User: The target is an SRPBCC family protein from Actinomycetes: MRTVETSATLHAQPDEIWKVIGNPLRWGEWLVIHKSWKTDVPEALETGVTATAAATVMNMPITIDWTFDEVDRFRSIALSGTTRAAVTLALDIRLRAQGATTGVDVVARINGGMIDGPMGGVFAKSIVGALDKSLAKMGALSA

The starting binder is an antibody Fv: VH: QVQLQESGPELVKPGASVKISCKASGYTFKYFFDSWVKQSNGKSLEWIGIIIPNLNYTNYNQKFKGKATLTVDQASSTAYMQLNSLTSEDSAVYYCVRTTFEDFYLEYWGQGTTLTVSS VL: DIVLTQSPSSIYASLGERVTLTCKASQDIGKLLNWFQQKPGKSPKTLIYRTSSLADGVPSRFSGGGSGQDYSLTISSLEFEDIGIYYCLQSKVFPLTFGGGTRLEIK

Modelled complex:
């Protein structure tokens, strides 16, 4: 199991950021690993929503079955997922109001598959890079 | 069904090179890891290396650097291993082996290619 | 490189006996241990991956266990078709490394 973390300061308020990340239909615009939803998703995230995503990691397609474990509007999203090969994922996104800006923290926990094997470090570095790019896109969309 | 078909037996002279092929069927080739394994005289198996075409990534066991070169032709769903500067110590059975991206385990084995290096 | 030491090197057992093979790693491999069976003149066949997961089509009499440096493969009731050589492989660190094998024969 491996934990990867990244953060950014965005020049936007939490409610402006939430118009992007709180709407699953917009995840293809900012989340680099996300390609499309294979199941219907709501326009606004809620605790308990489940959905299946087509994703790409290191140019390899994977399917993720997500559960949105906790959605605290304007503050945080916590989700857990599994892949077809029983790899487990947890993704936590937190917004911290800082006056004119918002701090965004992302923590991903990955258990099984390549992350535990001999390319685990390469895989983790790729995920951090993808999350960094995702935060940059999130900031651009929220401004 | 996943199937890995290797090229047939090779009899070669010392100092030559050989290129062993491994054709994959029964799945989408571009999403695969291809490992190669050497087995000498029914003894311990040795991992030679892995090639991951979608990542443009190759990793070799240090013991086989300079000896083996791994390549892939995605259009024909075929992986290749070239062995150079052959000696009698290279006489062995060579396997191509498939893993999936997420599990990274050696799941499917080719039938093996027997290489005999003799003068 | 991680060294895998298999023991015993040979097992002679009767039909229906419970057989246990061991594989010891030179360091903790986090349960990233696999087992293969090779019958004479055949390719290796994957039996177990990630210590205890049975590969498709493998009979339930095969089981695996262990953690850290110490791993085992058990055949609950030996059958004639189980004759062959059994290898372990670690997939924690490159280069991937195999054990030396355990030969299983019927008395």
């Amino acid at each position: 199991m491996r934990t990867v973390e990244t953060s950014a300061t965005l020049h936007a308020q939490p409610d402006e950021i939430w118009k992007v990340i709180g709407n699953p239909l917009r995840w293809g615009e900012w989340l680099v690993i996300h390609k499309s939803w294979k199941t219907d998703v709501p326009e606004a995230l809620e605790t308990g929503v489940t959905a299946t995503a087509a994703a790409t990691v290191m140019n390899m397609p994977i399917t993720i079955d997500w559960t949105f474990d906790e959605v605290d509007r304007f503050r945080s999203i916590a989700l857990s997922g599994t892949t077809r090969a029983a790899v487990t994922l947890a993704l936590d996104i937190r917004l911290r109001a800082q006056g004119a800006t918002t701090g965004v923290d992302v923590v991903a926990r990955i258990n099984g598959g390549m992350i535990d094997g001999p390319m685990g470090g390469v895989f983790a570095k790729s995920i951090v890079g993808a999350l960094d790019k995702s935060l940059a896109k999130m900031g651009a969309l929220s401004a | 069904q996943v199937q890995l078909q290797e090229s047939g037996p090779e009899l070669v002279k010392p100092g030559a090179s050989v290129k062993i092929s491994c054709k994959a069927s029964g799945y989408t080739f571009k999403y695969f890891f291809d490992s190669w394994v050497k087995q000498s005289n029914g003894k311990s198996l040795e991992w030679i290396g892995i090639i991951i075409p979608n990542l443009n990534y190759t990793n070799y066991n240090q013991k086989f650097k300079g000896k083996a070169t791994l390549t892939v032709d995605q259009a024909s769903s075929t992986a290749y291993m070239q062995l150079n500067s052959l000696t009698s110590e290279d006489s062995a059975v060579y396997y191509c082996v498939r893993t999936t991206f997420e599990d990274f385990y050696l799941e499917y084995w080719g039938q093996g290619t027997t290489l005999t290096v003799s003068s | 490189d991680i060294v895998l030491t298999q023991s015993p090197s040979s097992i002679y057992a009767s039909l229906g006996e419970r057989v246990t093979l061991t594989c010891k790693a030179s360091q903790d491999i986090g349960k990233l241990l696999n087992w293969f069976q090779q019958k004479p003149g055949k390719s290796p066949k994957t039996l177990i991956y990630r210590t205890s997961s049975l590969a498709d089509g493998v009979p339930s009499r095969f089981s695996g266990g262990g953690s850290g440096q110490d791993y085992s493969l058990t055949i609950s009731s030996l059958e004639f078709e189980d004759i062959g050589i059994y290898y372990c492989l670690q997939s924690k660190v490159f280069p991937l490394t195999f054990g030396g094998g355990t030969r299983l024969e019927i008395k």

Where do they meet?

Expert: On a largely hydrophobic, methionine-rich surface. The target presents Met58 through Ile62, running from a loop into a strand, a second loop around Ala85, and a partly helical stretch from Met114 to Phe123. All three heavy-chain CDR loops contribute, while the light chain meets target Asp116, Pro118 and Met119. Numbering is sequential along each chain, not by an antibody scheme. Every structure and outcome here is a prediction, with no measurement behind it.

User: Heavy-chain Tyr31, in CDR-H1, rests against target Met60 and Pro61. Does Tyr31His make this a weaker binder?

Expert: No, predicted binding is about the same. Histidine keeps the Met60 contact and loses Pro61, so a smaller ring seems adequate. The starting design remains the running best.

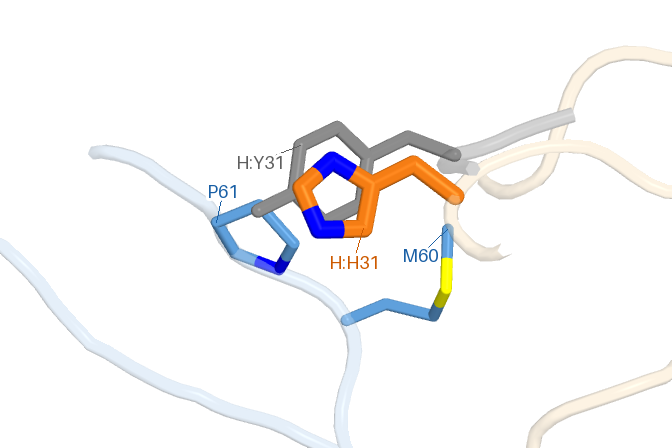
Heavy-chain Tyr31His beside target Met60 and Pro61, with the old side chain gray, the new one orange and target residues blue. Only one of the repeated predictions is pictured each time, with dashes for its possible hydrogen bonds; the discussion ignores those that don't recur across predictions.

User: Light-chain Lys92, in CDR-L3, hydrogen-bonds to the backbone of target Asp116. Is Lys92Arg harmful or helpful?

Expert: Neither, according to the prediction. Arginine makes the same bond, suggesting that either long, positive side chain serves. Heavy-chain Phe104 also picks up target Met119, but the change is not kept.

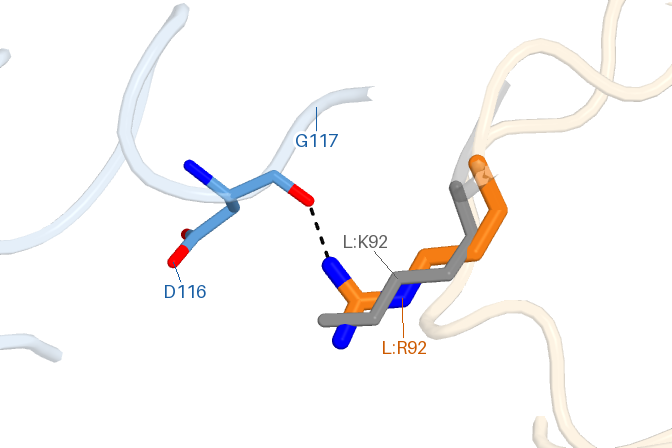
Light-chain Lys92Arg with target Asp116 and Gly117.

User: Light-chain Ser91 only grazes target Gly117 and Pro118. Briefly: Ser91Thr and binding?

Expert: No appreciable effect is predicted, so serine stays. Threonine is equally peripheral. A backbone hydrogen bond between heavy-chain Glu102 and target Met114 disappears without evident cost.

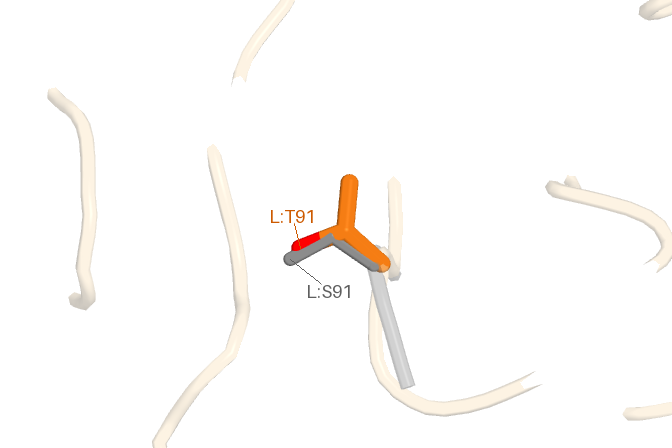
Light-chain Ser91Thr, with no target residue near enough to draw.

User: Heavy-chain Phe104, in CDR-H3, lies against target Pro118. Is the Phe104Gly mutant worth pursuing for binding?

Expert: No, it is expected to bind worse. The mutant cannot be placed reliably on the target, so its contacts are unknown. Losing the ring against proline, or loosening the loop with glycine, could be responsible.

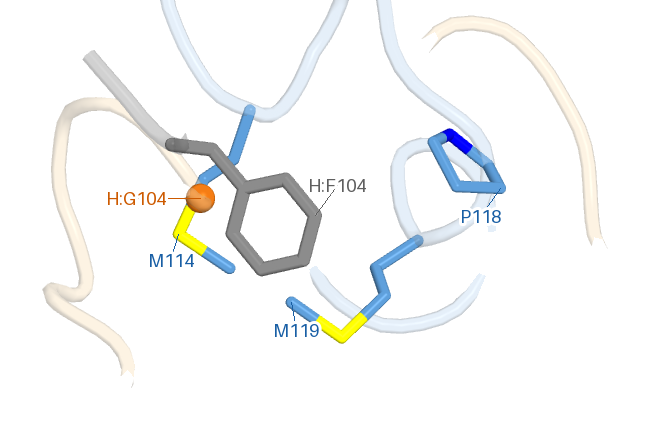
Heavy-chain Phe104Gly with target Met114, Pro118 and Met119.

User: Heavy-chain Leu55, in CDR-H2, touches target Met58. Does Leu55Ile weaken binding?

Expert: No, it strengthens predicted binding, and this mutant becomes the running best. Isoleucine still touches Met58, while heavy-chain Phe101 gains target Met58 and heavy-chain Phe104 gains target Met119. Branching closer to the backbone may help the neighboring loops settle against the methionines.

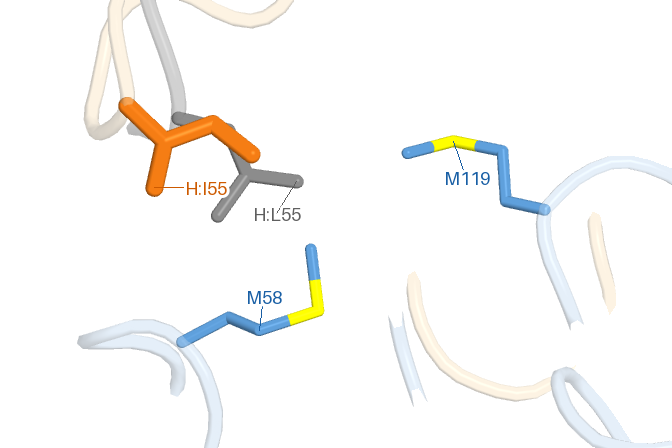
Heavy-chain Leu55Ile with target Met58 and Met119.

User: In that design, heavy-chain Tyr31 contacts target Pro61. Is Tyr31Gly harmful or helpful?

Expert: Harmful, by the prediction, so tyrosine stays. Glycine only brushes target Met60, and heavy-chain Asn54 loses its contacts with target Asn59 and Met60. Since histidine is tolerated, this position probably needs some bulk rather than tyrosine specifically.

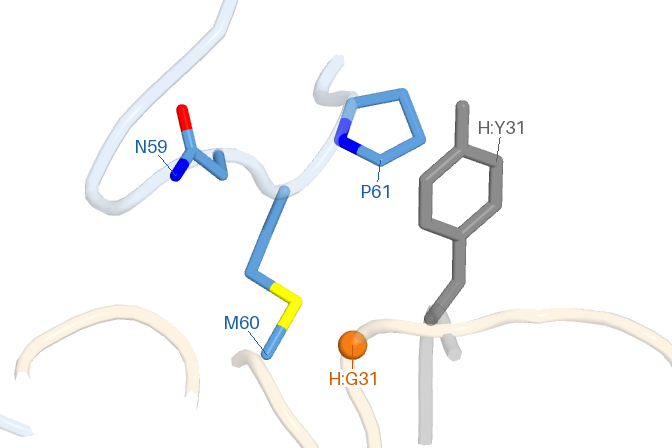
Heavy-chain Tyr31Gly with target Asn59, Met60 and Pro61.

User: Heavy-chain Asn54, in CDR-H2, hydrogen-bonds to the backbone of target Asn59 and leans on Met60. What does Asn54Gly do to binding?

Expert: Essentially nothing, as modelled, and it is not kept. Glycine makes no consistent target contact, which suggests that the asparagine's interactions bring little net benefit. An interface hydrogen bond often merely replaces one with water.

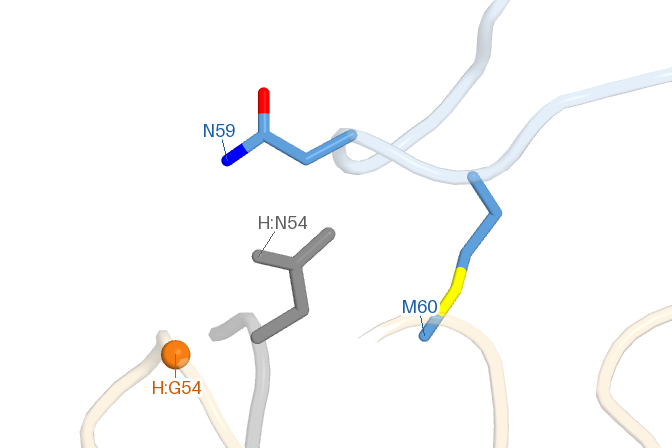
Heavy-chain Asn54Gly with target Asn59 and Met60.

User: Heavy-chain Phe101, in CDR-H3, nestles among target Val57, Met58, Met60, Ile62, Met114 and Phe123. Is Phe101Ile worth pursuing?

Expert: No, it is predicted to bind far worse. Isoleucine retains only Met60 and Met114. Heavy-chain Asn54 also loses target Met60, and heavy-chain Glu102 loses a hydrogen bond to target Thr83. A smaller, branched side chain apparently cannot fill this pocket, hydrophobic though it is.

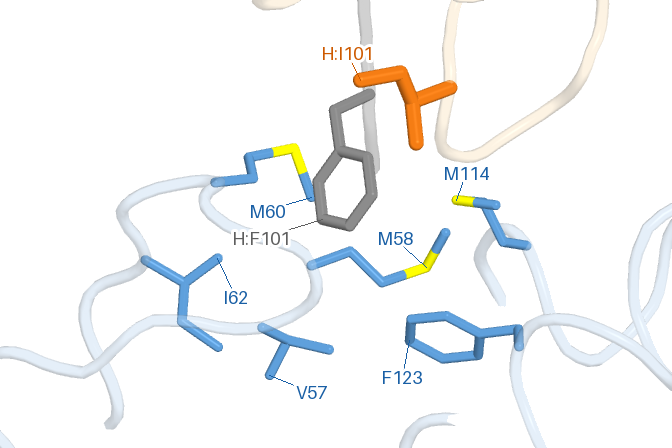
Heavy-chain Phe101Ile with target Val57, Met58, Met60, Ile62, Met114 and Phe123.

User: Light-chain Leu32, in CDR-L1, now just skims target Asp116 and Gly117. Does Leu32Gly make a weaker binder?

Expert: No, computed binding is essentially unchanged. Glycine has no stable contact with the target, but there was probably little to lose. The running best keeps leucine.

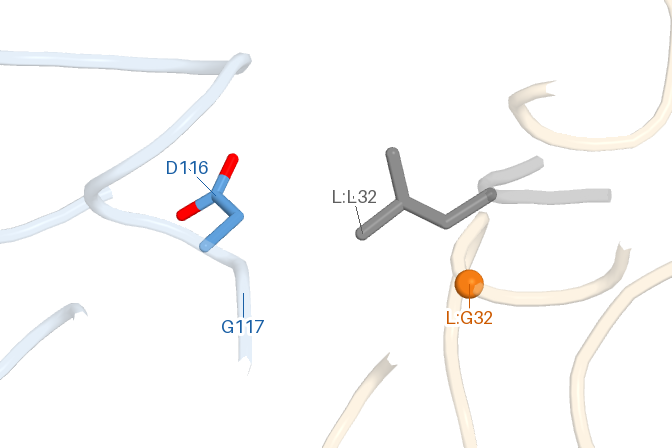
Light-chain Leu32Gly with target Asp116 and Gly117.

User: Heavy-chain Lys30, in CDR-H1, scarcely reaches target Met60, while heavy-chain Asn54 touches that methionine and bonds to the target's Asn59 backbone. Is Lys30Ala + Asn54Ser harmful or helpful?

Expert: Helpful, the prediction suggests, and both changes join the running best. Alanine remains marginal to the interface. Serine hydrogen-bonds to the backbone of target Met58 and has a backbone hydrogen bond with Asn59. A short polar side chain may fit this target loop better, but neither change is tested alone, so the credit belongs to the pair.

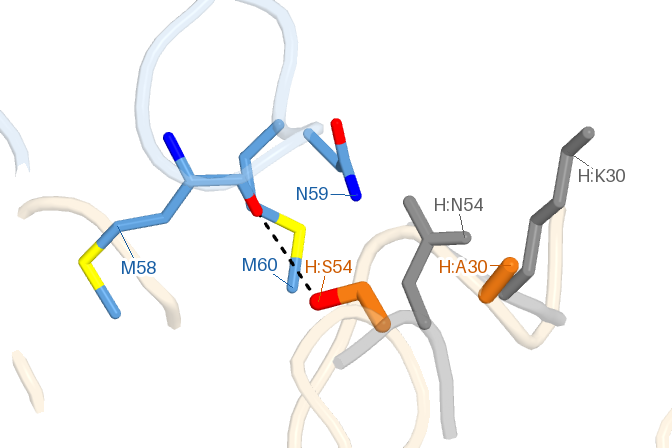
Heavy-chain Lys30Ala + Asn54Ser with target Met58, Asn59 and Met60.

User: Heavy-chain Phe101 still occupies its pocket among the target's methionines, Val57, Ile62 and Phe123. Briefly: Phe101Tyr and binding?

Expert: It severely impairs predicted binding. Tyrosine instead lies against target Met60 and Pro61, hydrogen-bonding to the Pro61 backbone. Heavy-chain Phe33 gains target Phe123, but heavy-chain Glu102 loses target Ile62 and Thr83, and light-chain Leu32 loses target Asp116. The hydroxyl probably suits the nonpolar pocket poorly and redirects the ring toward a polar partner.

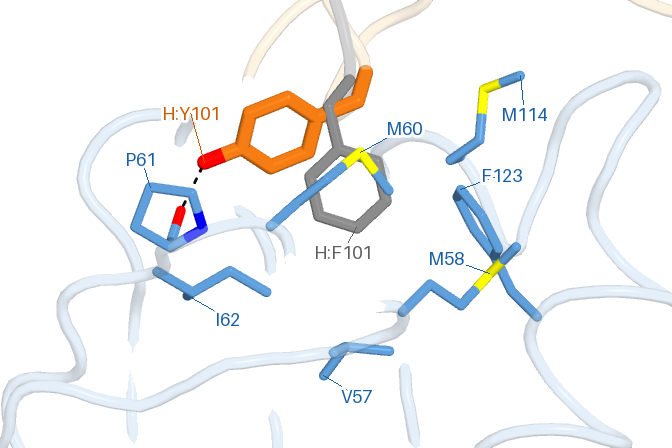
Heavy-chain Phe101Tyr with target residues including Met60, Pro61, Ile62 and Phe123.

User: Starting from the same phenylalanine in the same pocket, is heavy-chain Phe101Leu worth pursuing?

Expert: No, its expected binding is far worse. Leucine reaches target Met60, Met114 and Phe123 but misses Val57, Met58 and Ile62. Heavy-chain Glu102 also loses its hydrogen bonds to target Thr83 and Met114. Together, the replacements suggest that the pocket needs a large, flat, wholly nonpolar side chain. Phenylalanine stays.

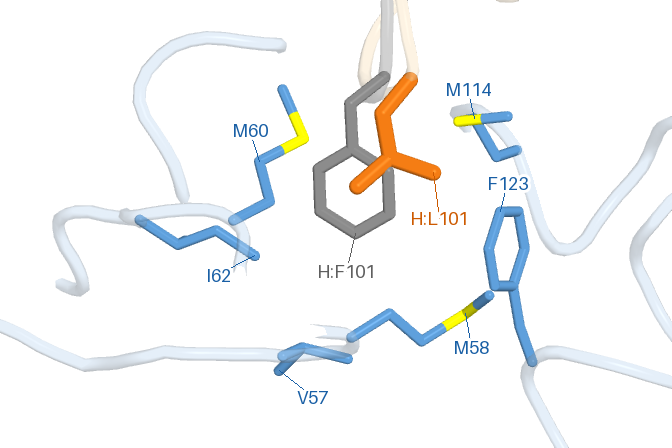
Heavy-chain Phe101Leu with target Val57, Met58, Met60, Ile62, Met114 and Phe123.

User: Heavy-chain Tyr57, in CDR-H2, touches target Met119, and heavy-chain Phe104 covers target Pro118 and Met119. Does Tyr57His + Phe104Glu weaken binding?

Expert: Yes, predicted binding is much weaker, and neither change is kept. Histidine contacts target Val122 instead. Glutamate lies against target Met114, Pro118 and Met119 and bonds to the Met119 backbone. Heavy-chain Ile52 gains target Met58, but contacts with target Asn59, Ile62 and Asp116 are lost elsewhere. Burying a charge among nonpolar residues may cost more than a hydrogen bond repays, although the histidine could also be responsible.

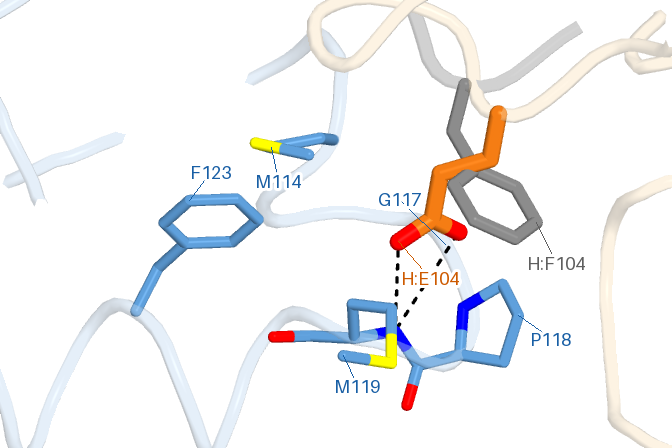
Heavy-chain Phe104Glu with target Met114, Gly117, Pro118, Met119 and Phe123.

User: Light-chain Phe94, in CDR-L3, also sits against target Pro118 and Met119. Is Phe94Trp harmful or helpful?

Expert: Helpful, as modelled, and it enters the running best. Tryptophan keeps both contacts and adds a hydrogen bond to the Pro118 backbone. Heavy-chain Phe104 gains target Met114, while light-chain Arg50 gains a salt bridge with target Asp116 and a bond to the Gly113 backbone. The indole likely suits this spot because it preserves aromatic packing while supplying a hydrogen-bond donor.

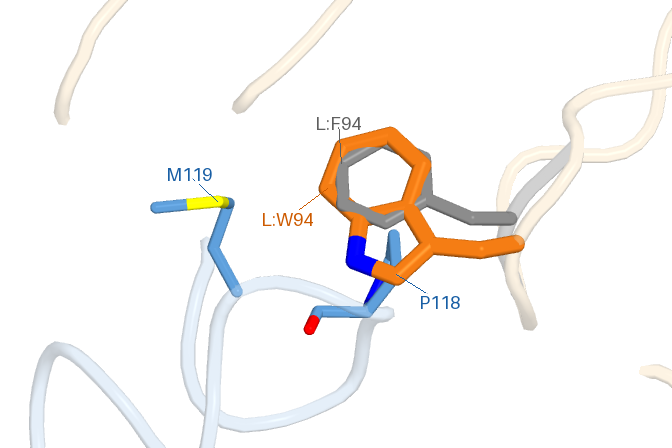
Light-chain Phe94Trp with target Pro118 and Met119.

User: Heavy-chain Tyr31 touches target Pro61, and heavy-chain Phe104 now spans target Met114, Pro118 and Met119. What does Tyr31Lys + Phe104Leu do to binding?

Expert: It greatly impairs computed binding, so both are dropped. Lysine keeps Pro61, but leucine holds only Pro118. Other contacts with target Met60, Gly113 and Val122 also vanish. Losing the phenylalanine ring is a plausible cause, consistent with Phe104Gly, but the lysine's share cannot be separated.

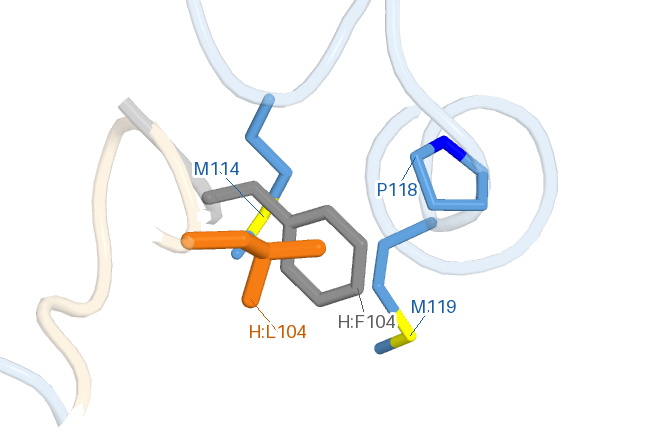
Heavy-chain Phe104Leu with target Met114, Pro118 and Met119.

User: Heavy-chain Glu102, in CDR-H3, contacts target Ile62 and Ala85, hydrogen-bonds to Thr83, and pairs backbone to backbone with Met114. Is Glu102Leu worth pursuing?

Expert: Yes, it is predicted to bind better and becomes the running best. Leucine preserves the backbone pairing and fits against target Ile62, Thr83, Ala85 and Val87, while heavy-chain Asp103 gains a bond to the backbone of target Ala86. This mostly nonpolar patch probably prefers leucine to a carboxylate. That seems to outweigh the lost Thr83 bond and contacts lost elsewhere with target Val57, Gly113 and Met114.

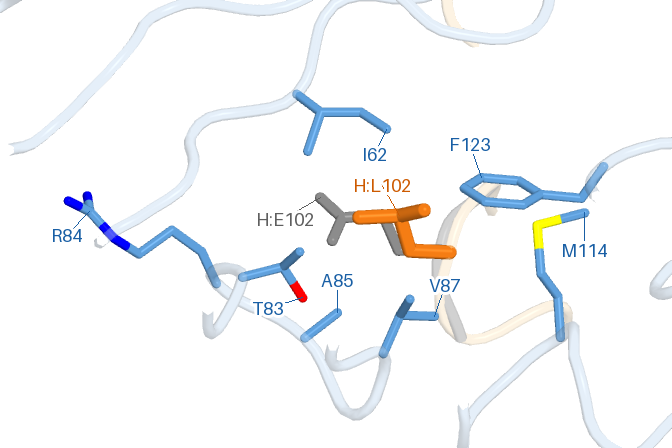
Heavy-chain Glu102Leu with target residues including Ile62, Thr83, Ala85, Val87 and Met114.

User: Which design is best overall?

Expert: The one carrying heavy-chain Lys30Ala + Asn54Ser + Leu55Ile + Glu102Leu and light-chain Phe94Trp. It is predicted to bind far better than the start, with a confidently modelled interface.

Its sequence is: VH: QVQLQESGPELVKPGASVKISCKASGYTFAYFFDSWVKQSNGKSLEWIGIIIPSINYTNYNQKFKGKATLTVDQASSTAYMQLNSLTSEDSAVYYCVRTTFLDFYLEYWGQGTTLTVSS VL: DIVLTQSPSSIYASLGERVTLTCKASQDIGKLLNWFQQKPGKSPKTLIYRTSSLADGVPSRFSGGGSGQDYSLTISSLEFEDIGIYYCLQSKVWPLTFGGGTRLEIK

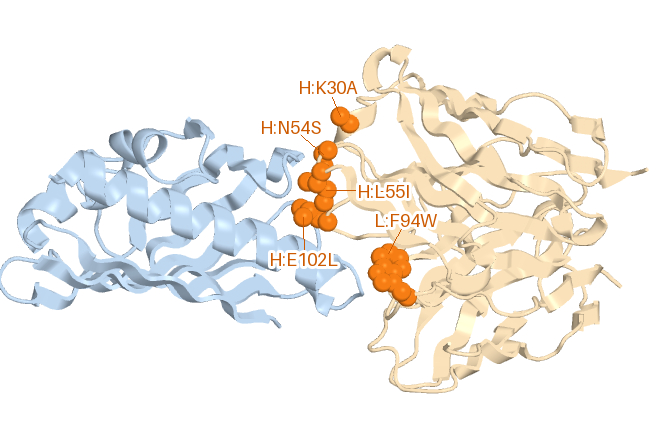
The final complex, with the target pale blue, the binder pale orange and side chains that differ from the start as orange spheres.

User: What does this target want from a binder?

Expert: The predictions favor a closely fitted hydrophobic CDR-H3. Heavy-chain Phe101 fills the methionine-lined pocket, heavy-chain Leu102 covers the patch around target Ile62 and Val87, and heavy-chain Phe104 spans target Met114, Pro118 and Met119. Beside them, light-chain Trp94 combines aromatic packing with a hydrogen bond to the target's backbone.

Around that core, they favor isoleucine at heavy-chain 55, a ring at heavy-chain 31, and heavy-chain Ser54 together with Ala30. Light-chain positions 32, 91 and 92 appear indifferent to the changes tried.

They argue against smaller aliphatic side chains or an added hydroxyl at heavy-chain 101, and against glycine at heavy-chain 31 or 104. Glutamate and leucine at heavy-chain 104 are also suspect, though each appears only alongside another change. Extra hydrogen bonds seem worth having only when the hydrophobic fit survives.